# Reshaping a nanobody against bacterial acylphosphatase

The target is a bacterial acylphosphatase, a small enzyme that hydrolyses acyl phosphates. The site spans one helix, its neighbouring loops and the C-terminal tail.

Target sequence: MAKRFVVYGRVQGVGFRYFTWKEAEKIGIKGTVRNCVDGSVEIVAEGNDEQLQDFYNWLKVGPRTASVKRVLEDYIENKRYSDFSIIHR

Starting nanobody: QVQLVESGGGLVQAGGSLRLSCTASGRTFIIDEVAWFRQAPGKEREFLATVNWRTGSTYYMDSVKGRFTISRDKGKNTVYLQMDSLKPEDTAVYYCTAIINGRGSGPYWGQGTQVTVSS

Predicted structure:
Amino acid sequence: MAKRFVVYGRVQGVGFRYFTWKEAEKIGIKGTVRNCVDGSVEIVAEGNDEQLQDFYNWLKVGPRTASVKRVLEDYIENKRYSDFSIIHR
Amino acid sequence: QVQLVESGGGLVQAGGSLRLSCTASGRTFIIDEVAWFRQAPGKEREFLATVNWRTGSTYYMDSVKGRFTISRDKGKNTVYLQMDSLKPEDTAVYYCTAIINGRGSGPYWGQGTQVTVSS
């Protein structure tokens, strides 16, 4: 199954994408992470229910370098990603 | 392909300074963000600092804030880490990493440069 997360807060320019990539690899999440024009970070995440819940719980806190205010989530269709990548718009 | 090459490591006495460099080379690429990490023996790789390529905005971990300065030279595709007031605890292999637009999984990493701080 797959979800789209949008993370708001002080989350760009603080290494957030690096830490998100590291955490995704640790949990086994496939998908993408990107900086958005509005200052948010968008993540597409594919995994089982437990993996997605673990990832969401991490995103709500984020790394110490960031200040996460809000995480919005939506279900999306699987794209069958083979890895987790940092991408651009 | 884009390659990152670190340089400037070495042996230095406690209280001393070193300046590390990280130069990106290759065919057409756009750097988005560059960060410095280090890895001491038996420890996980530790994030230290990052710089946004377009804006020059920086962020530092508390362990190095005030002692280390990250900067970039867009004309040379080079990022620097100025390390002042070095401590034996700073002994590690230092790595730069870059997020490059239009490039695959994960960020690009350099080979690392050894920094050894003697007491």

All structures and binding outcomes here come from computational prediction, and none was measured at the bench. Each trial makes replacements in the baseline, the best nanobody so far, and scoring above it means better predicted binding. Numbering runs sequentially along each chain rather than following an antibody scheme.

## Trial 1

Q: What does Gly102Leu + Gly104Phe do in CDR3, the nanobody's third binding loop? Gly102 grazes target His88, and Gly104 brushes target Ser85 and Ile86.

A: It scores below the baseline, with no reliable placement on the target. The loop may need the small size or flexibility of at least one glycine.

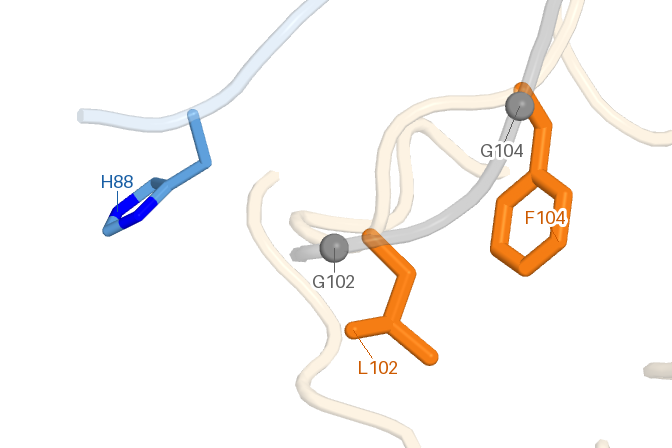
Gly102Leu + Gly104Phe near target His88, with old side chains gray, new ones orange and target residues blue. In every panel, a dashed line is a polar contact in that particular model; some don't hold up in repeat predictions, and the text doesn't count them.

## Trial 2

Q: How does Arg103Pro + Gly106Lys fare? Arg103 has no stable partner, while Gly106 skims target Trp21 and Ile86.

A: The pair scores above the baseline and is carried forward. Lys106 rests against target Trp21, although binder Thr50 loses its packing against target Val14. Lysine's long carbon chain plausibly suits the aromatic ring, and proline may stiffen the loop, but their contributions cannot be separated.

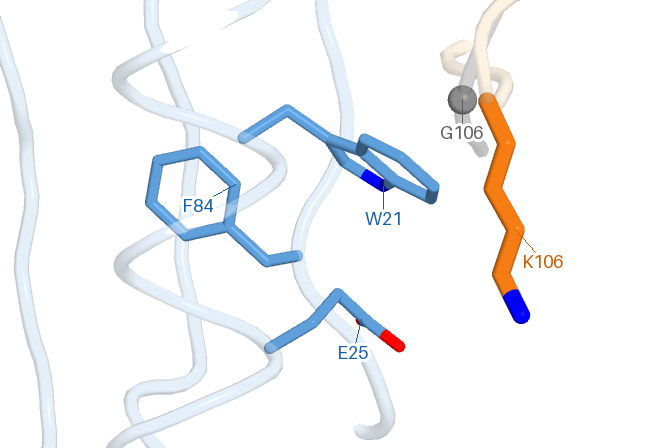
Gly106Lys with target Trp21, Glu25 and Phe84.

## Trial 3

Q: What about Arg54Leu in CDR2, where the arginine makes no lasting contact with the target?

A: It scores about level with the baseline and is not kept. Leucine finds no partner either, which suggests that this position lies outside the interface.

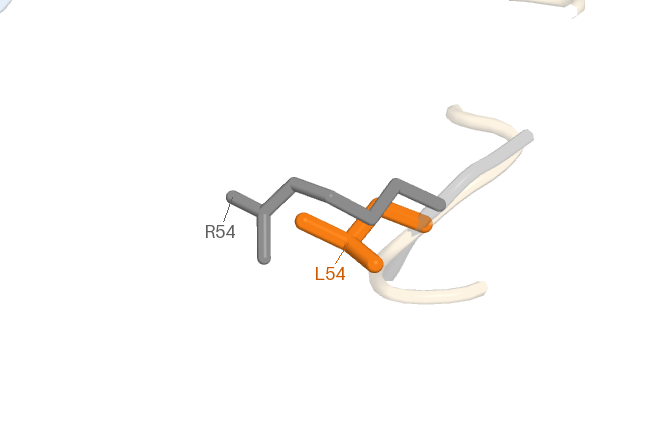
Arg54Leu, with no target residue near enough to draw.

## Trial 4

Q: What follows from Asp32Pro + Tyr59Leu + Ile99Leu + Ile100Gly? Asp32, in CDR1, forms a salt bridge with target Arg17 and a hydrogen bond with target His88. Tyr59 contacts target Val14 and Thr65, Ile99 lies against target Arg17 and Ile86, and Ile100 grazes His88.

A: The variant scores far below the baseline and cannot be placed reliably. Losing the salt bridge is one plausible cause, but any of the four replacements could contribute.

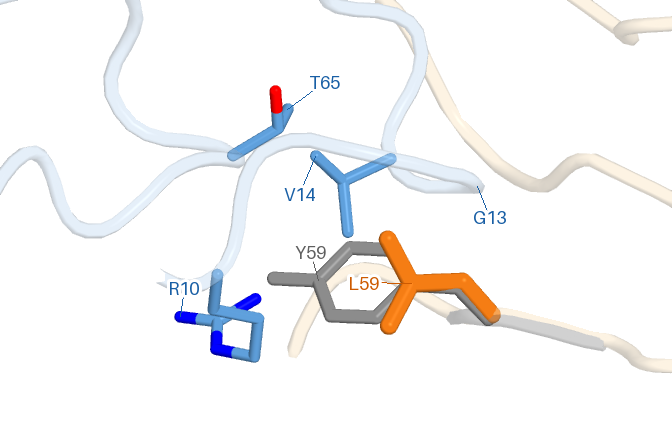
Tyr59Leu, laid onto the earlier design's pose, with target Arg10, Gly13, Val14 and Thr65.

## Trial 5

Q: Ser105 in CDR3 shares a backbone-to-backbone hydrogen bond with target Ile86. What does Ser105Ile do?

A: It scores far below the baseline, leaving the binding mode uncertain. Isoleucine has the same backbone groups, so its branched side chain may be hard to accommodate in this version of the loop.

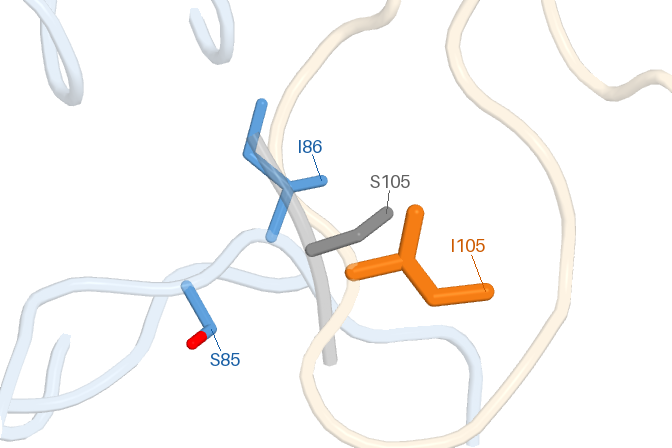
Ser105Ile beside target Ser85 and Ile86.

## Trial 6

Q: Pro107 in CDR3 nestles among target Tyr18, Trp21 and Ile86. How does Pro107Phe compare?

A: This replacement scores far below the baseline, and no dependable complex emerges. Phenylalanine generally suits aromatic neighbours, but here it may be too large, and it removes proline's restraint on the backbone.

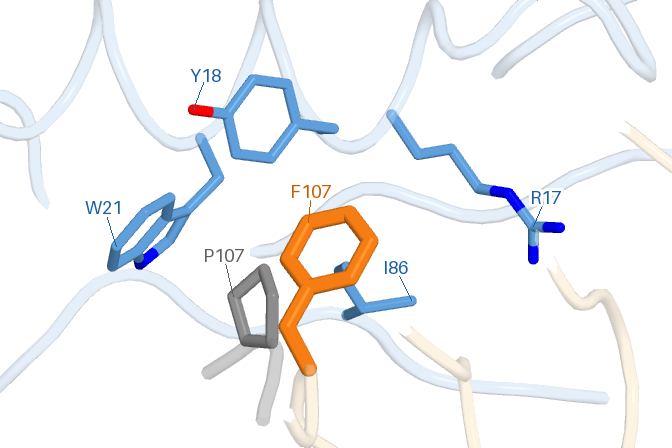
Pro107Phe among target Arg17, Tyr18, Trp21 and Ile86.

## Trial 7

Q: What comes of Thr50Ala + Ile99Arg + Ile100Met + Gly102Ser? Thr50 skims target Gly13, Val14 and Gly15, Ile99 presses against target Arg17 and Ile86, and the other two brush target His88.

A: Together they score far below the baseline, without a trustworthy placement. Arg99 would bring positive charge close to target Arg17, a possible source of repulsion that this combination does not isolate.

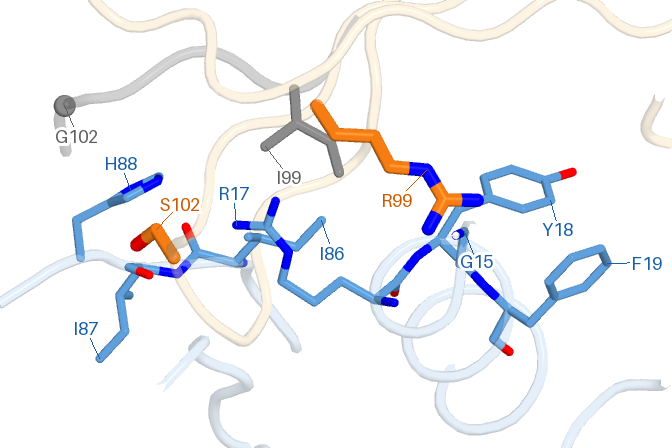
Ile99Arg + Gly102Ser, laid onto the earlier design's pose, near target Arg17, Tyr18, Ile86 and His88.

## Trial 8

Q: What does Pro107Ser do where the proline meets target Tyr18, Trp21 and Ile86?

A: Serine scores far below the baseline, and its contacts cannot be assigned. A small polar residue now joins a large aromatic one in faring poorly, which points to proline's particular shape and rigidity.

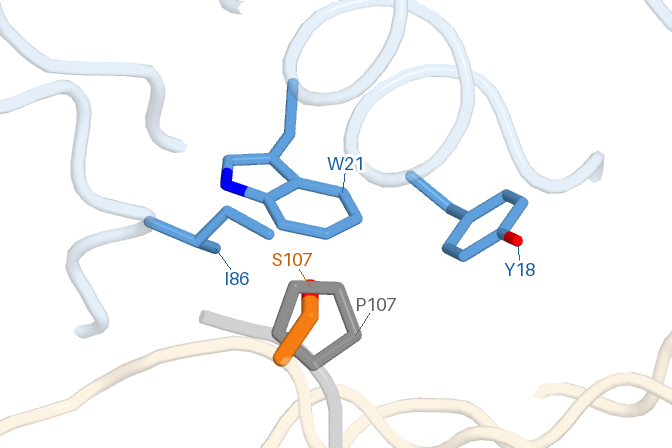
Pro107Ser with target Tyr18, Trp21 and Ile86.

## Trial 9

Q: How does Tyr59Asp + Asn101Trp fare? Tyr59 in CDR2 covers target Val14 and Thr65 and hydrogen bonds to the latter's backbone. Asn101 in CDR3 lies against target His88 and hydrogen bonds to it.

A: The pair scores below the baseline. Asp59 retains Val14 and gains a salt bridge with target Arg10 but loses Thr65, while Trp101 touches His88 without the hydrogen bond. Binder Glu33 gains contacts with target Gly13 and Gly15, and binder Thr50 with Val14. These additions apparently do not offset what is lost.

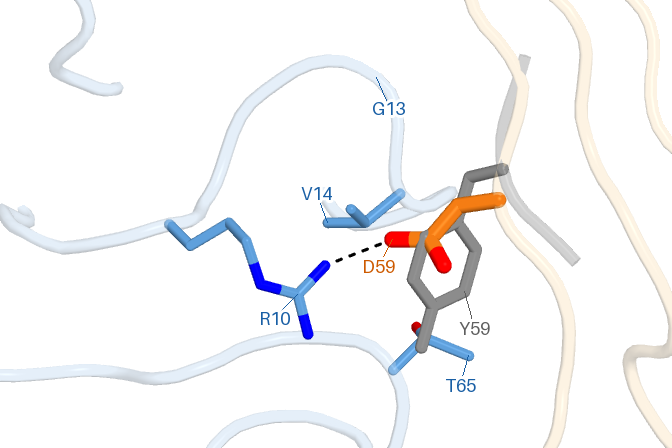
Tyr59Asp with target Arg10, Gly13, Val14 and Thr65.

## Trial 10

Q: Tyr59 leans on target Val14 and Thr65, with a hydrogen bond to the Thr65 backbone. What happens when Tyr59Phe removes its hydroxyl?

A: It scores above the baseline and takes its place. Phe59 keeps both packing partners without the hydrogen bond, suggesting that the ring does the main work.

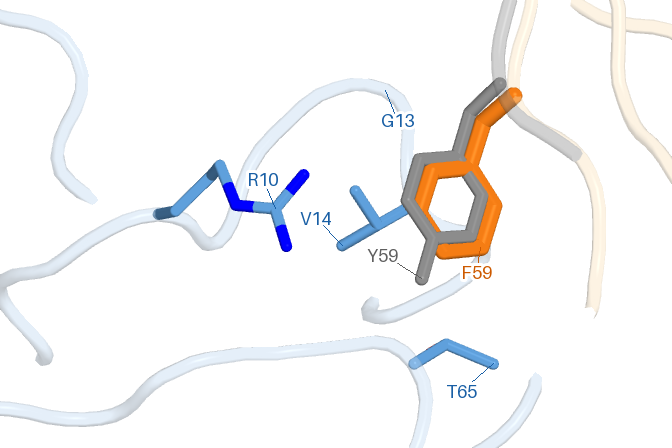
Tyr59Phe beside target Arg10, Gly13, Val14 and Thr65.

## Trial 11

Q: Glu33 in CDR1 forms a salt bridge with target Arg17. What is the effect of Glu33Asp?

A: It scores far below the baseline. The salt bridge survives, so the contacts do not explain the drop. A side chain one carbon shorter may reach the arginine with poorer geometry.

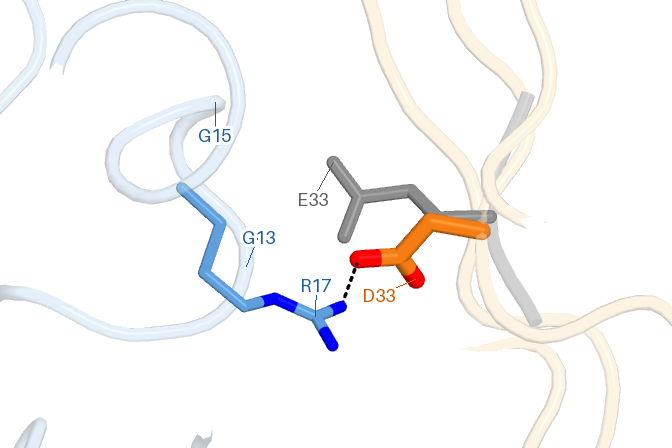
Glu33Asp with target Gly13, Gly15 and Arg17.

## Trial 12

Q: What about Ile99Glu + Lys106Tyr? Ile99 sits against target Arg17 and Ile86. Lys106 lies along target Trp21 and, in this baseline, forms a salt bridge with target Glu25.

A: The result scores far below the baseline, with no convincing docked arrangement. Placing a charge beside nonpolar Ile86 could be costly, as could losing lysine's salt bridge.

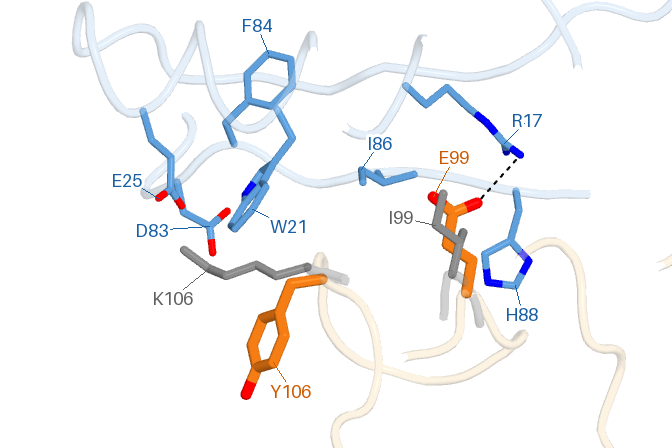
Ile99Glu + Lys106Tyr near target Arg17, Trp21, Glu25, Asp83 and Ile86.

## Trial 13

Q: Binder Asn101 rests against target His88. How does Asn101Leu compare?

A: Leucine scores below the baseline. It still meets His88, but binder Asp32 loses its hydrogen bond to that histidine, so the cost may be indirect.

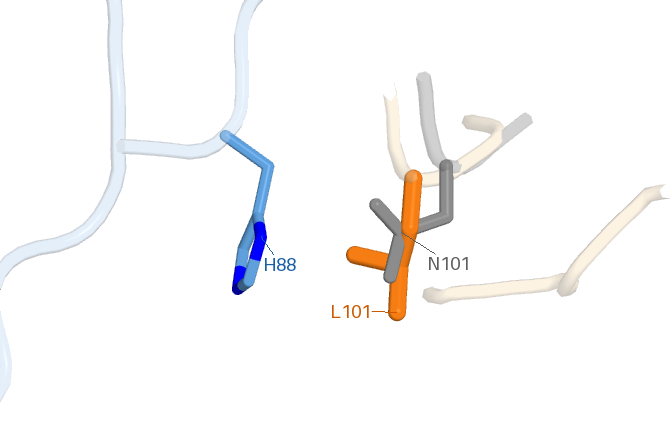
Asn101Leu beside target His88.

## Trial 14

Q: What does Asn101Leu + Ser105Val do? Asn101 contacts target His88, and Ser105 pairs its backbone with that of target Ile86.

A: It scores about even with the baseline, which stays. Both contacts persist, Val105 adds packing against Ile86, and binder Lys106 gains packing and a salt bridge with target Asp83. Valine seems to compensate for the leucine.

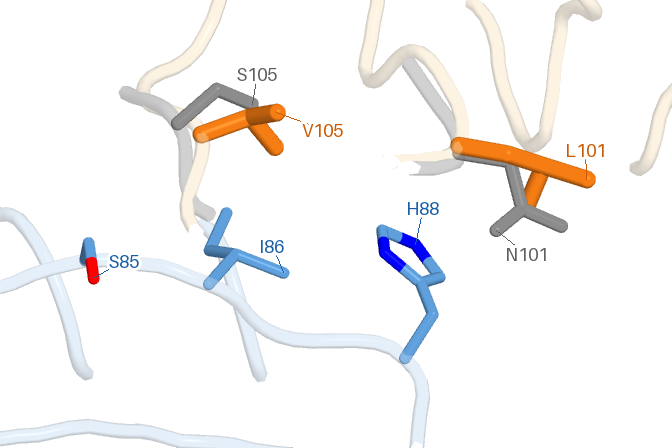
Asn101Leu + Ser105Val with target Ser85, Ile86 and His88.

## Trial 15

Q: How does Asn101Gln + Pro107Val fare? Asn101 adjoins target His88, while Pro107 fits against target Tyr18, Trp21 and Ile86.

A: This pair scores far below the baseline, and its position on the target is unresolved. Earlier single replacements make the lost proline the likelier cause, though glutamine may contribute.

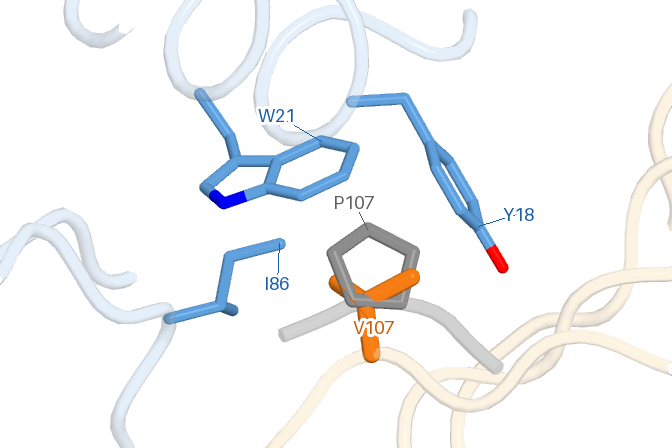
Pro107Val among target Tyr18, Trp21 and Ile86.

## Trial 16

Q: What does Ser105Val do alone, at the backbone hydrogen bond with target Ile86?

A: It scores far below the baseline. The hydrogen bond holds, but valine does not pack against Ile86 as it does alongside Leu101. Binder Lys106 gains target Asp83 while losing target Trp21, and binder Asp32 adds packing against target His88. Positions 101 and 105 appear coupled, since two individually harmful replacements are roughly neutral together.

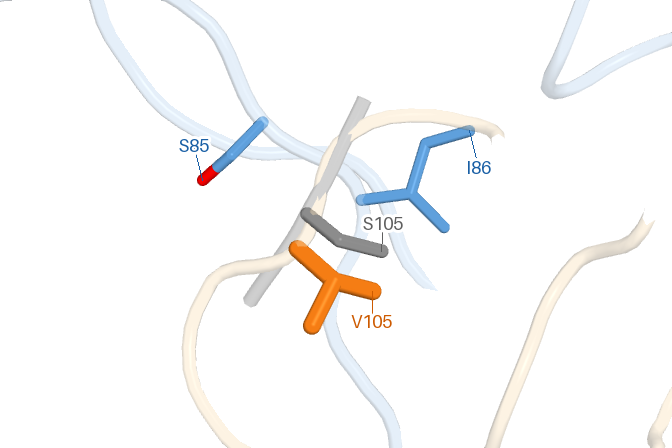
Ser105Val beside target Ser85 and Ile86.

## Trial 17

Q: What comes of Thr50Ile + Phe59Tyr + Asn101Leu + Ser105Val? Thr50 grazes target Gly13 through Gly15, and Phe59 covers target Val14 and Thr65. Asn101 meets target His88, and Ser105 hydrogen bonds with target Ile86.

A: The combination scores above the baseline, and all four are kept. Ile50 makes only light contact, Tyr59 restores the hydrogen bond to Thr65, and Leu101 stays against His88. Val105 adds packing to its bond with Ile86, binder Lys106 forms a salt bridge with target Asp83, and binder Phe37 gains target Phe19.

Because Asn101Leu + Ser105Val is roughly neutral, the advance probably involves Ile50, Tyr59 or both in this setting.

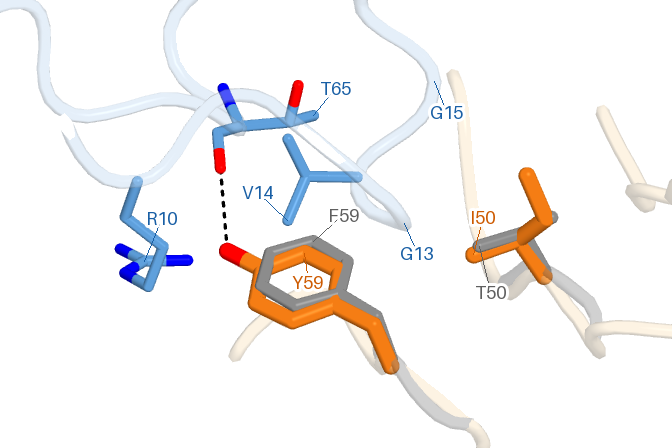
Thr50Ile + Phe59Tyr with target Arg10, Gly13, Val14, Gly15 and Thr65.

## Trial 18

Q: How does Glu33Leu + Pro107Ser compare? Glu33 pairs with target Arg17, and Pro107 contacts target Tyr18, Trp21 and Ile86.

A: It scores far below the baseline and yields no reliable complex. Leucine cannot form the salt bridge, and Pro107Ser is damaging alone in trial 8, so both probably contribute.

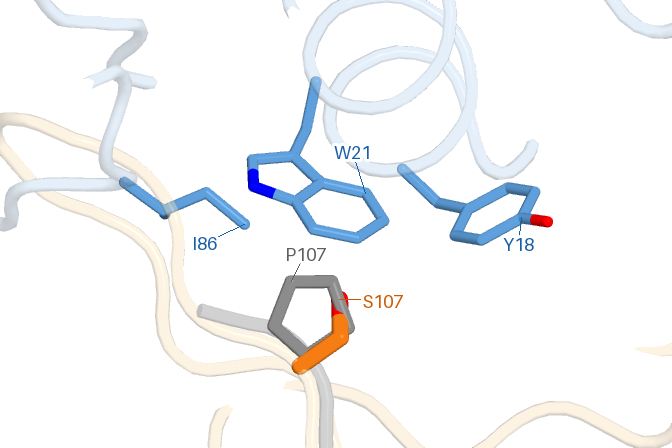
Pro107Ser, laid onto the earlier design's pose, with target Tyr18, Trp21 and Ile86.

## The resulting design

The best design comes from trial 17. It scores far above the start and has a confidently predicted interface. It carries Thr50Ile + Asn101Leu + Arg103Pro + Ser105Val + Gly106Lys, with position 59 back to tyrosine.

Final sequence: QVQLVESGGGLVQAGGSLRLSCTASGRTFIIDEVAWFRQAPGKEREFLAIVNWRTGSTYYMDSVKGRFTISRDKGKNTVYLQMDSLKPEDTAVYYCTAIILGPGVKPYWGQGTQVTVSS

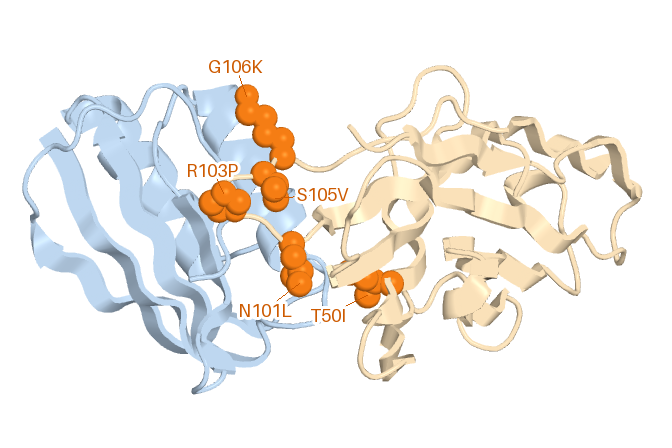
The final complex, with the target pale blue, the binder pale orange and side chains that differ from the start as orange spheres.

## What this target wants

At the target's helix, the predictions favor acidic binder residues facing Arg17, namely Asp32 and specifically glutamate at 33, with nonpolar Ile99 alongside. They strongly favor binder Pro107 against target Tyr18, Trp21 and Ile86. Binder Lys106 offers a carbon chain to Trp21 and a charge to target Asp83, while the nanobody's framework residues Phe37, Phe47 and Trp109 cover target Tyr18 and Phe19.

Target Val14 and Thr65 appear best served by an aromatic ring at binder position 59. Along the tail, the favored design pairs its backbone with target Ile86 and sets Val105 and Leu101 against Ile86 and His88, respectively.

The predictions discourage introducing either of those two alone, replacing Pro107 or shortening Glu33. With less certainty, because the replacements come in groups, they also disfavor charge at binder position 99 and bulky side chains at both 102 and 104.